The site considered here, on B9 domain-containing protein 2 from Rhabditida, is made largely of β-strands that present hydrophobic side chains among polar and charged ones. A binder must cover the nonpolar patches while leaving the neighbouring polar groups with partners or access to water. The structures and outcomes below reflect a computer model's reading of the interface, and none is a laboratory measurement.

Target sequence: MAEVFVSGQILSARGFGDNRLSIRYQLSFGGGWRVVQGESEGQTQTDCPSVFENAHFAHPIDLHLATSSIQGWPRLLLQIWHHDNYGRQEIAGYGTLLLPTSPGKHVLTSGCWRPKGSWREEMMHKLVGGGLQLTSLSALEDPSIREKIVSVSAGVVKFELNIITKNFQRYGILC

Starting design, a 69-residue minibinder: DDEREERFFISQLRFFIRAYRAFKEDDDDDEENFRLLRELLREYYRRYRRRYRGKSSDIADEVRKVLKD

Predicted structure:
Amino acid sequence: MAEVFVSGQILSARGFGDNRLSIRYQLSFGGGWRVVQGESEGQTQTDCPSVFENAHFAHPIDLHLATSSIQGWPRLLLQIWHHDNYGRQEIAGYGTLLLPTSPGKHVLTSGCWRPKGSWREEMMHKLVGGGLQLTSLSALEDPSIREKIVSVSAGVVKFELNIITKNFQRYGILC
Amino acid sequence: DDEREERFFISQLRFFIRAYRAFKEDDDDDEENFRLLRELLREYYRRYRRRYRGKSSDIADEVRKVLKD
Repeated sequence: MAEVFVSGQILSARGFGDNRLSIRYQLSFGGGWRVVQGESEGQTQTDCPSVFENAHFAHPIDLHLATSSIQGWPRLLLQIWHHDNYGRQEIAGYGTLLLPTSPGKHVLTSGCWRPKGSWREEMMHKLVGGGLQLTSLSALEDPSIREKIVSVSAGVVKFELNIITKNFQRYGILC
Repeated sequence: DDEREERFFISQLRFFIRAYRAFKEDDDDDEENFRLLRELLREYYRRYRRRYRGKSSDIADEVRKVLKD
């Protein structure tokens, strides 16, 4: 059984407009994979930076995964949530992060996006907040669904991840 | 804040200790990855000690015990 240890953090986010953000994440992987230890989903605390600063989370990611196959390599599915001054939550964007396949330290960013609305919907978003939400996260997992969604760029989320592999040579995988 | 960052370091050190113990128990075939793991554990320990110098902590003792081996 090959094993992957993922250690690091969701470091920060920027470029989503308002800096009052939290990130929900969940792990997605193929059928040959399982979680040995760690949380397969979670949510950062909401950060309230000054106007000039990125949202900073320092949210730990600690995962121990096992697999019989390299197919369906793990990825993180991301939802970036904006929190207004009245306690309301609204989606700011979506993203994915394919976990690195090579051992070592990685500093990574996920370019995020949001569904694009009509001209009226975009005006409403700018004037009063709120936005389009996906009814399902399947667009983050399935490229055929993702390509059907008209979207615009949103901000980026920054990660620091350390990848350690064990027993991968038995499957002809050079890390 | 400092409390969040300290919890992050402690969490990472505990994770590396668990991984270190898993390698020690049963696998000679991953010497390069074990060396990488030791280097990462030492790096994070040095960063923790530098940041929180003078704090007494069980995690520091546990890291030293593990790396002795």

The binder meets the target with its first two helices and the loop between them. Each variant makes one substitution in the best design so far, initially the starting design, and is compared with it.

The first variant has leucine in place of Phe23, a first-helix residue that rests against target Ile164 and Lys166. The resulting binder is predicted to bind far more loosely, and Phe23 stays. The model finds no reliable binding pose, perhaps because leucine cannot cover as much surface as the flat ring.

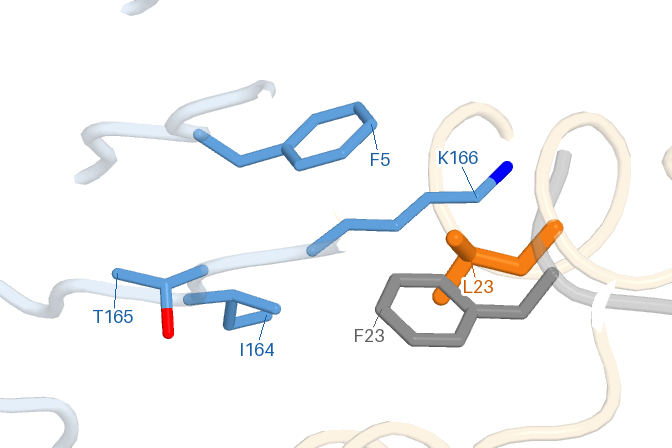
Leucine in place of Phe23, near target Phe5, Ile164 and Lys166, with the old side chain in gray, the new one in orange and target residues in blue. Dashes in these pictures mark polar contacts in a single prediction; the discussion ignores those that don't recur across predictions.

Glutamate in place of Asp26 alters a loop residue that forms a salt bridge with target Lys166. Its predicted binding is judged worse, and aspartate is kept. No dependable pose emerges. The charge is unchanged, so the extra methylene may misplace the carboxylate or disturb the loop.

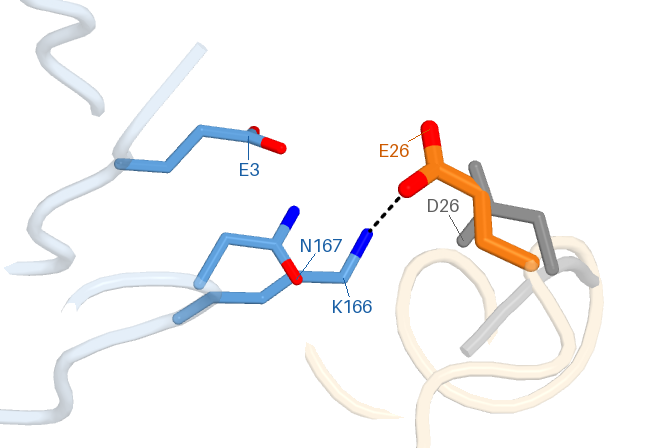
Glutamate in place of Asp26, with target Glu3, Lys166 and Asn167.

With methionine in place of Phe23, the contact with target Ile164 and Lys166 is tested again. Modelling suggests a large loss of affinity, and the substitution is dropped. The pose is again uncertain. Since both branched and flexible hydrophobic chains fall short, the breadth and rigidity of the ring probably matter.

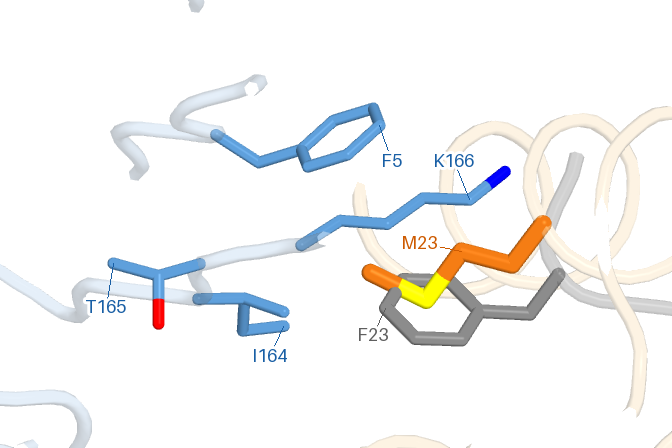
Methionine in place of Phe23, with target Phe5, Ile164, Thr165 and Lys166.

Next is threonine in place of Gln12, which reaches from the first helix to hydrogen-bond with target Ser7, Asp62 and the Gly8 backbone. This binder is predicted to bind far more tightly and becomes the best design so far. Thr12 only grazes Ser7 and Asp62, but binder Phe8 now meets target Gly8, and binder Phe16 meets target Asn162. The shorter side chain may let the helix settle against the strands, which would outweigh the lost hydrogen bonds.

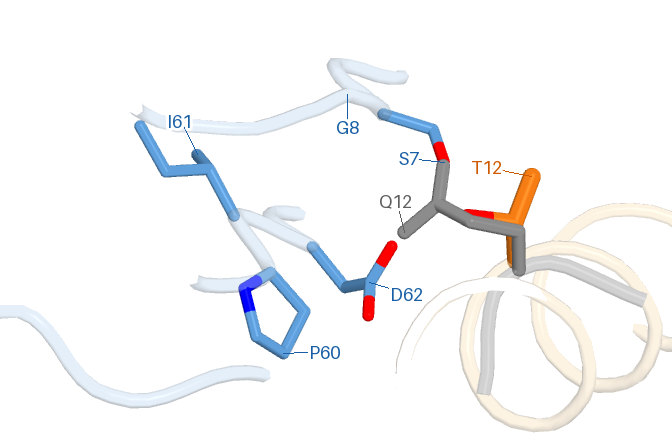
Threonine in place of Gln12, with target Ser7, Gly8, Pro60 and Asp62.

Methionine in place of Asp26 changes the residue that both lies against target Lys166 and pairs with its charge. Predicted binding is judged much worse, so Asp26 remains. Met26 hardly reaches the lysine. Although binder Tyr44 gains packing against target Asn162, binder Phe8, Phe15 and Arg18 lose contacts with target Pro60, Leu63 and Gln37, respectively. Together with the glutamate result, this suggests a need for both negative charge and short reach.

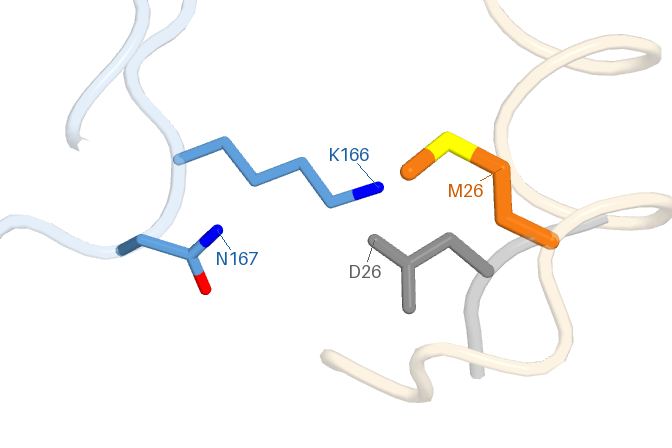
Methionine in place of Asp26, with target Lys166 and Asn167.

In the second helix, arginine in place of Leu37 replaces a side chain that sits against target Ile164. Modelling suggests that the binder loses much of its affinity, and leucine is retained. The complex cannot be placed with confidence. A long, charged side chain is plausibly a poor match for this nonpolar contact.

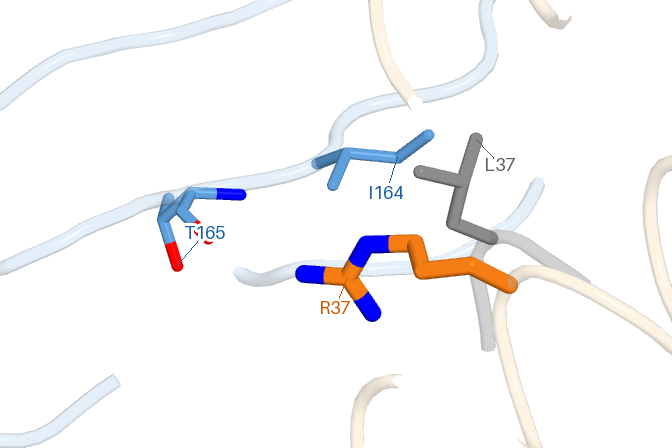
Arginine in place of Leu37, laid onto the earlier design's pose, with target Ile164 and Thr165.

Tryptophan in place of Leu37 offers the same target isoleucine a large aromatic group. The result is a far looser binder in the prediction, and it is set aside. No reliable pose is obtained, possibly because the indole needs more room than is available.

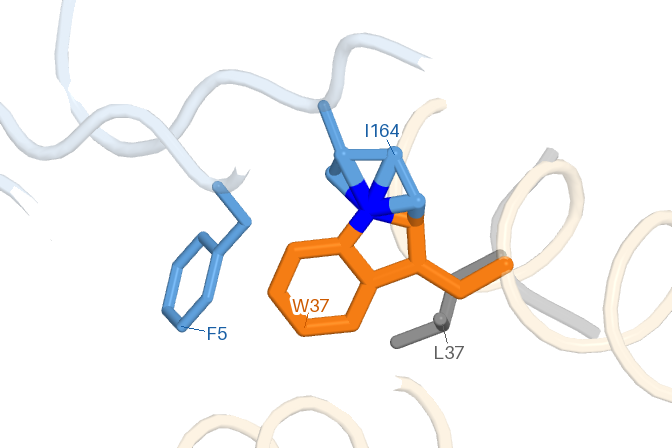
Tryptophan in place of Leu37, with target Phe5 and Ile164.

Valine in place of Leu37 shortens the side chain facing target Ile164. Its computed binding is judged much worse, and Leu37 again stays. This variant also lacks a settled pose. Valine may not span the gap, and its β-branch suits a helix less well, so hydrophobicity alone seems insufficient.

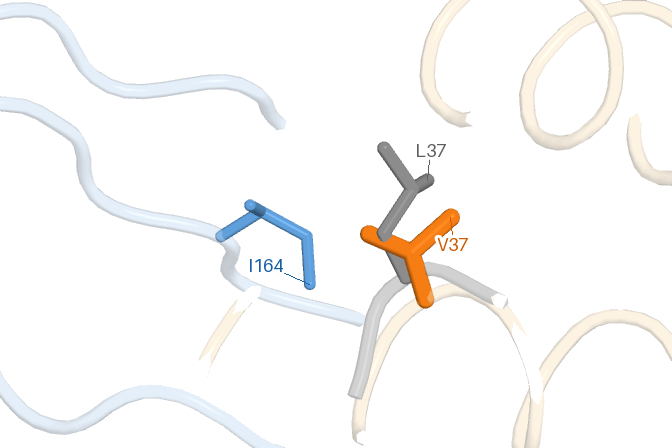
Valine in place of Leu37, with target Ile164.

The neighbouring position receives arginine in place of Leu36, which lies over Pro103 and Gly104 in a target loop. Modelling suggests a steep fall in affinity, and the substitution is not kept. With no trustworthy pose to inspect, one can only infer that a charged group fits this loop less well than a compact hydrocarbon.

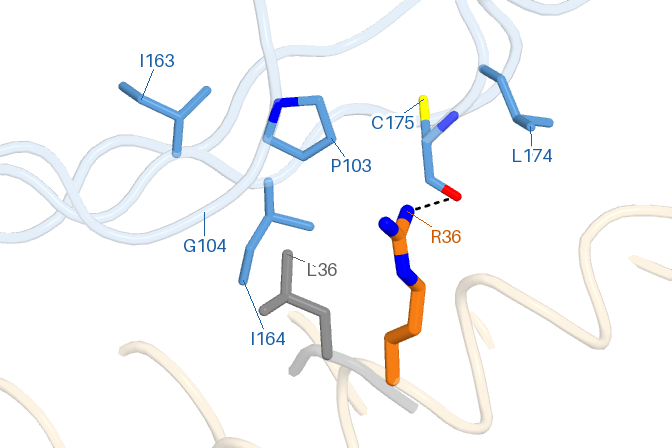
Arginine in place of Leu36, with target Pro103, Gly104, Ile163 and Ile164.

One helical turn along, tyrosine in place of Leu40 changes a contact with target Asn162 and Ile164. The binder is predicted to bind more loosely, and leucine remains. Tyr40 keeps both partners, touches target Gly104 and hydrogen-bonds to the backbone of Gly104 and Lys105, while binder Leu36 loses its contact with Gly104. The ring may crowd its neighbour away from the loop, at a cost the new bonds do not repay.

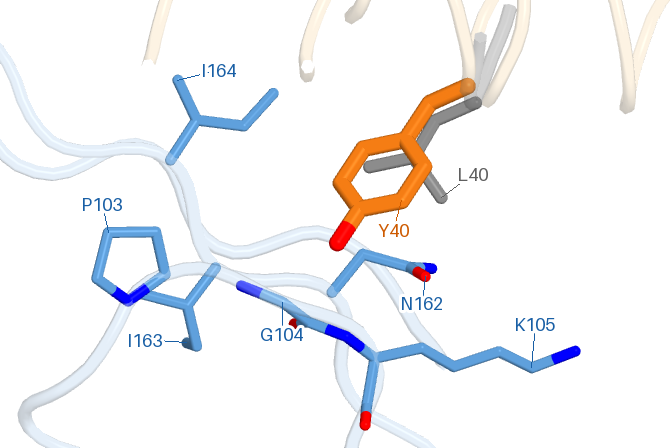
Tyrosine in place of Leu40, with target Gly104, Lys105, Asn162 and Ile164.

Glutamine in place of Asn33 lengthens a second-helix amide that touches and hydrogen-bonds to target Thr165. Predicted binding is judged much better, and this variant is now the best design so far. Gln33 bonds to both the side chain and backbone of Thr165 and also reaches target Pro103, while binder Tyr44 gains packing against target Asn162. The added methylene probably positions the amide better and supplies nonpolar surface for the proline.

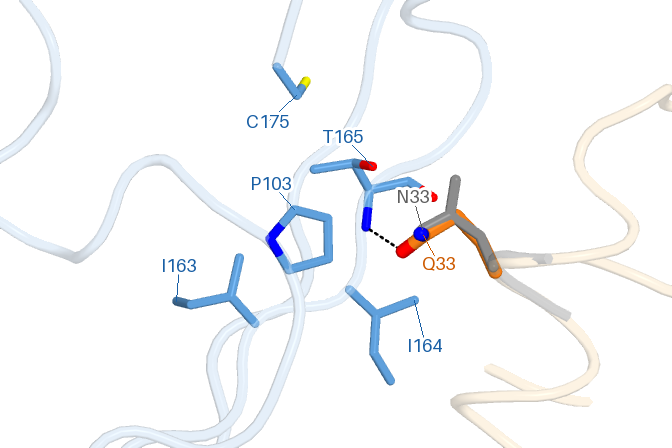
Glutamine in place of Asn33, with target Pro103, Ile164 and Thr165.

Tyrosine in place of Leu37 returns to the side chain that covers target Ile164. Modelling suggests that affinity drops sharply, so leucine is kept. Once more the model cannot settle on a pose. Charged, smaller and aromatic replacements all fare poorly, which points to a close fit around leucine's size and shape.

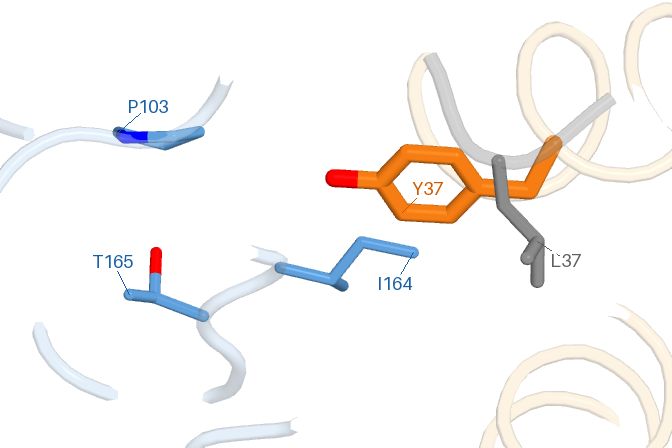
Tyrosine in place of Leu37, with target Pro103, Ile164 and Thr165.

Isoleucine in place of Ala22 enlarges a first-helix residue that only brushes target Phe5 and Lys166. The resulting binder is predicted to be tighter and takes over as the best design so far. Ile22 packs against both residues, apparently filling space between the phenyl ring and the hydrocarbon stem of the lysine.

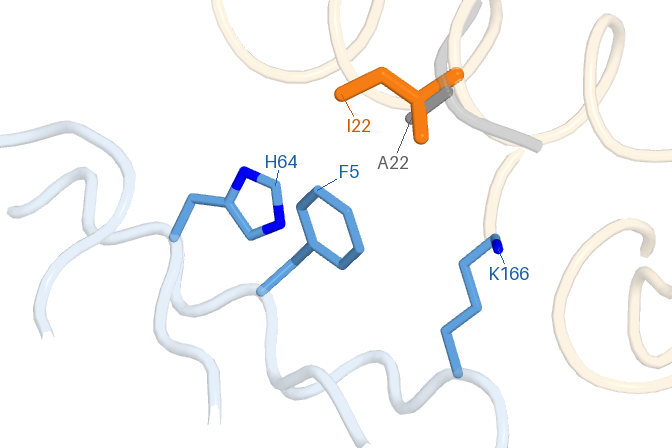
Isoleucine in place of Ala22, with target Phe5, His64 and Lys166.

Methionine in place of Tyr44 removes a second-helix phenol that hydrogen-bonds to target Glu160 and Asn162 and leans on the latter. Predicted binding is judged about equivalent, and Tyr44 is left in place. Met44 makes no lasting contact with the target, so the tyrosine's bonds may be worth little more than those its partners could form with water.

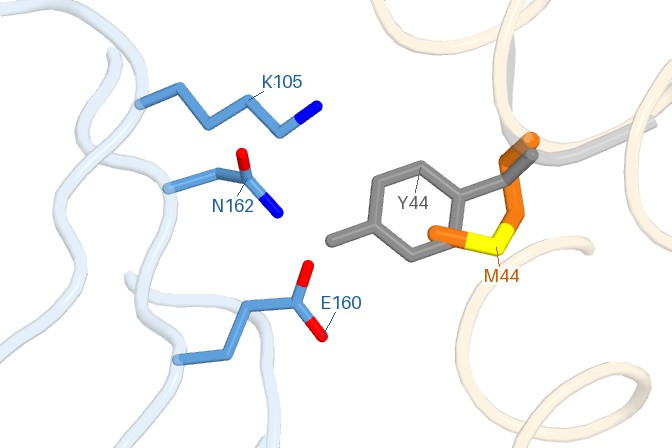
Methionine in place of Tyr44, with target Lys105, Glu160 and Asn162.

Serine in place of Ala19 adds a hydroxyl where the first helix meets target Phe5. Modelling suggests that the binder roughly retains its affinity, and the substitution is not carried forward. Ser19 still contacts the ring, presumably because it is small enough to occupy much the same space.

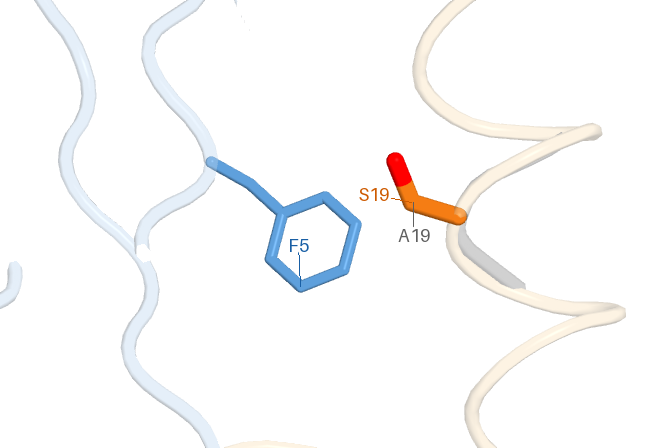
Serine in place of Ala19, with target Phe5.

Tyrosine in place of Ala19 puts an aromatic ring at that same contact with target Phe5. This binder is predicted to bind more loosely, and alanine stays. Tyr19 touches Phe5 and target His64 and hydrogen-bonds to the histidine. However, binder Arg18 loses its own bond to His64 and its packing against target Gln37, and binder Phe8 parts from target Pro60. Given the serine result, bulk is the likelier problem than polarity.

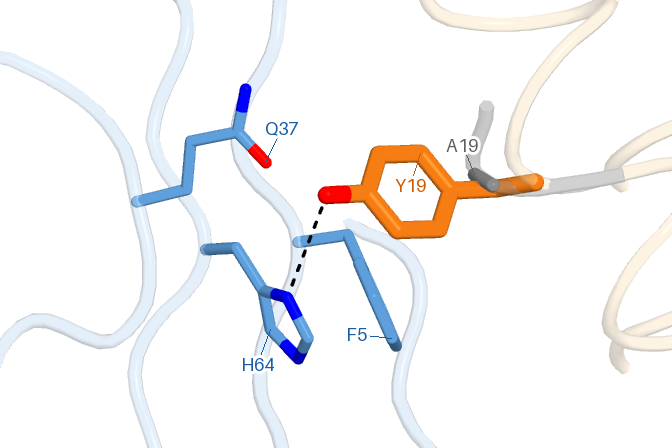
Tyrosine in place of Ala19, with target Phe5, Gln37 and His64.

Tyrosine in place of Ser11 alters a first-helix residue that touches target Pro60 and hydrogen-bonds to target Asp62. Its computed binding is judged about the same, and serine is retained. Tyr11 lies against Pro60 without bonding to Asp62. Either that bond contributes little or the ring's packing compensates for it.

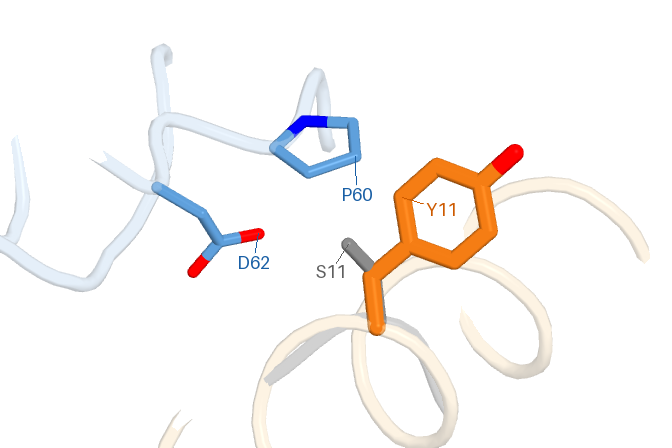
Tyrosine in place of Ser11, with target Pro60 and Asp62.

The best design overall carries threonine in place of Gln12, isoleucine in place of Ala22 and glutamine in place of Asn33. It is predicted to bind far better than the starting design, and its interface is modelled with confidence.

Final sequence: DDEREERFFISTLRFFIRAYRIFKEDDDDDEEQFRLLRELLREYYRRYRRRYRGKSSDIADEVRKVLKD

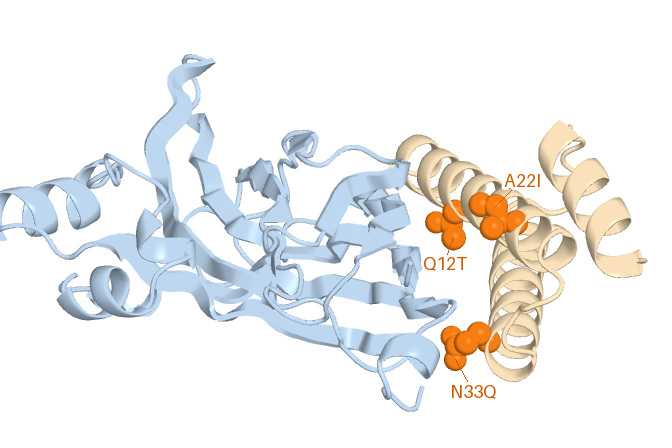
The final complex, with the target in pale blue, the binder in pale orange and the side chains that differ from the start as orange spheres.

For this target, the predictions favor closely fitted hydrophobic cover over Phe5, Ile164 and the Pro103–Gly104 loop. On the binder, that means an aromatic ring at position 23, leucines at 36, 37 and 40, and a larger aliphatic residue such as isoleucine at 22. Binder Phe8, Phe15 and Phe16 also cover the strands, and Arg4, Arg18, Glu43 and Arg47 make polar contacts, although none of these is varied here. The favored polar residues have a particular reach: aspartate at binder position 26 for target Lys166, and glutamine at 33 for target Thr165. Short side chains suit binder positions 12 and 19, whereas 11 and 44 tolerate the replacements tried. The predictions argue against arginine at 36 or 37, against resizing Leu37, and against bulky rings at 19 or 40, where new hydrogen bonds come with the loss of neighbouring contacts.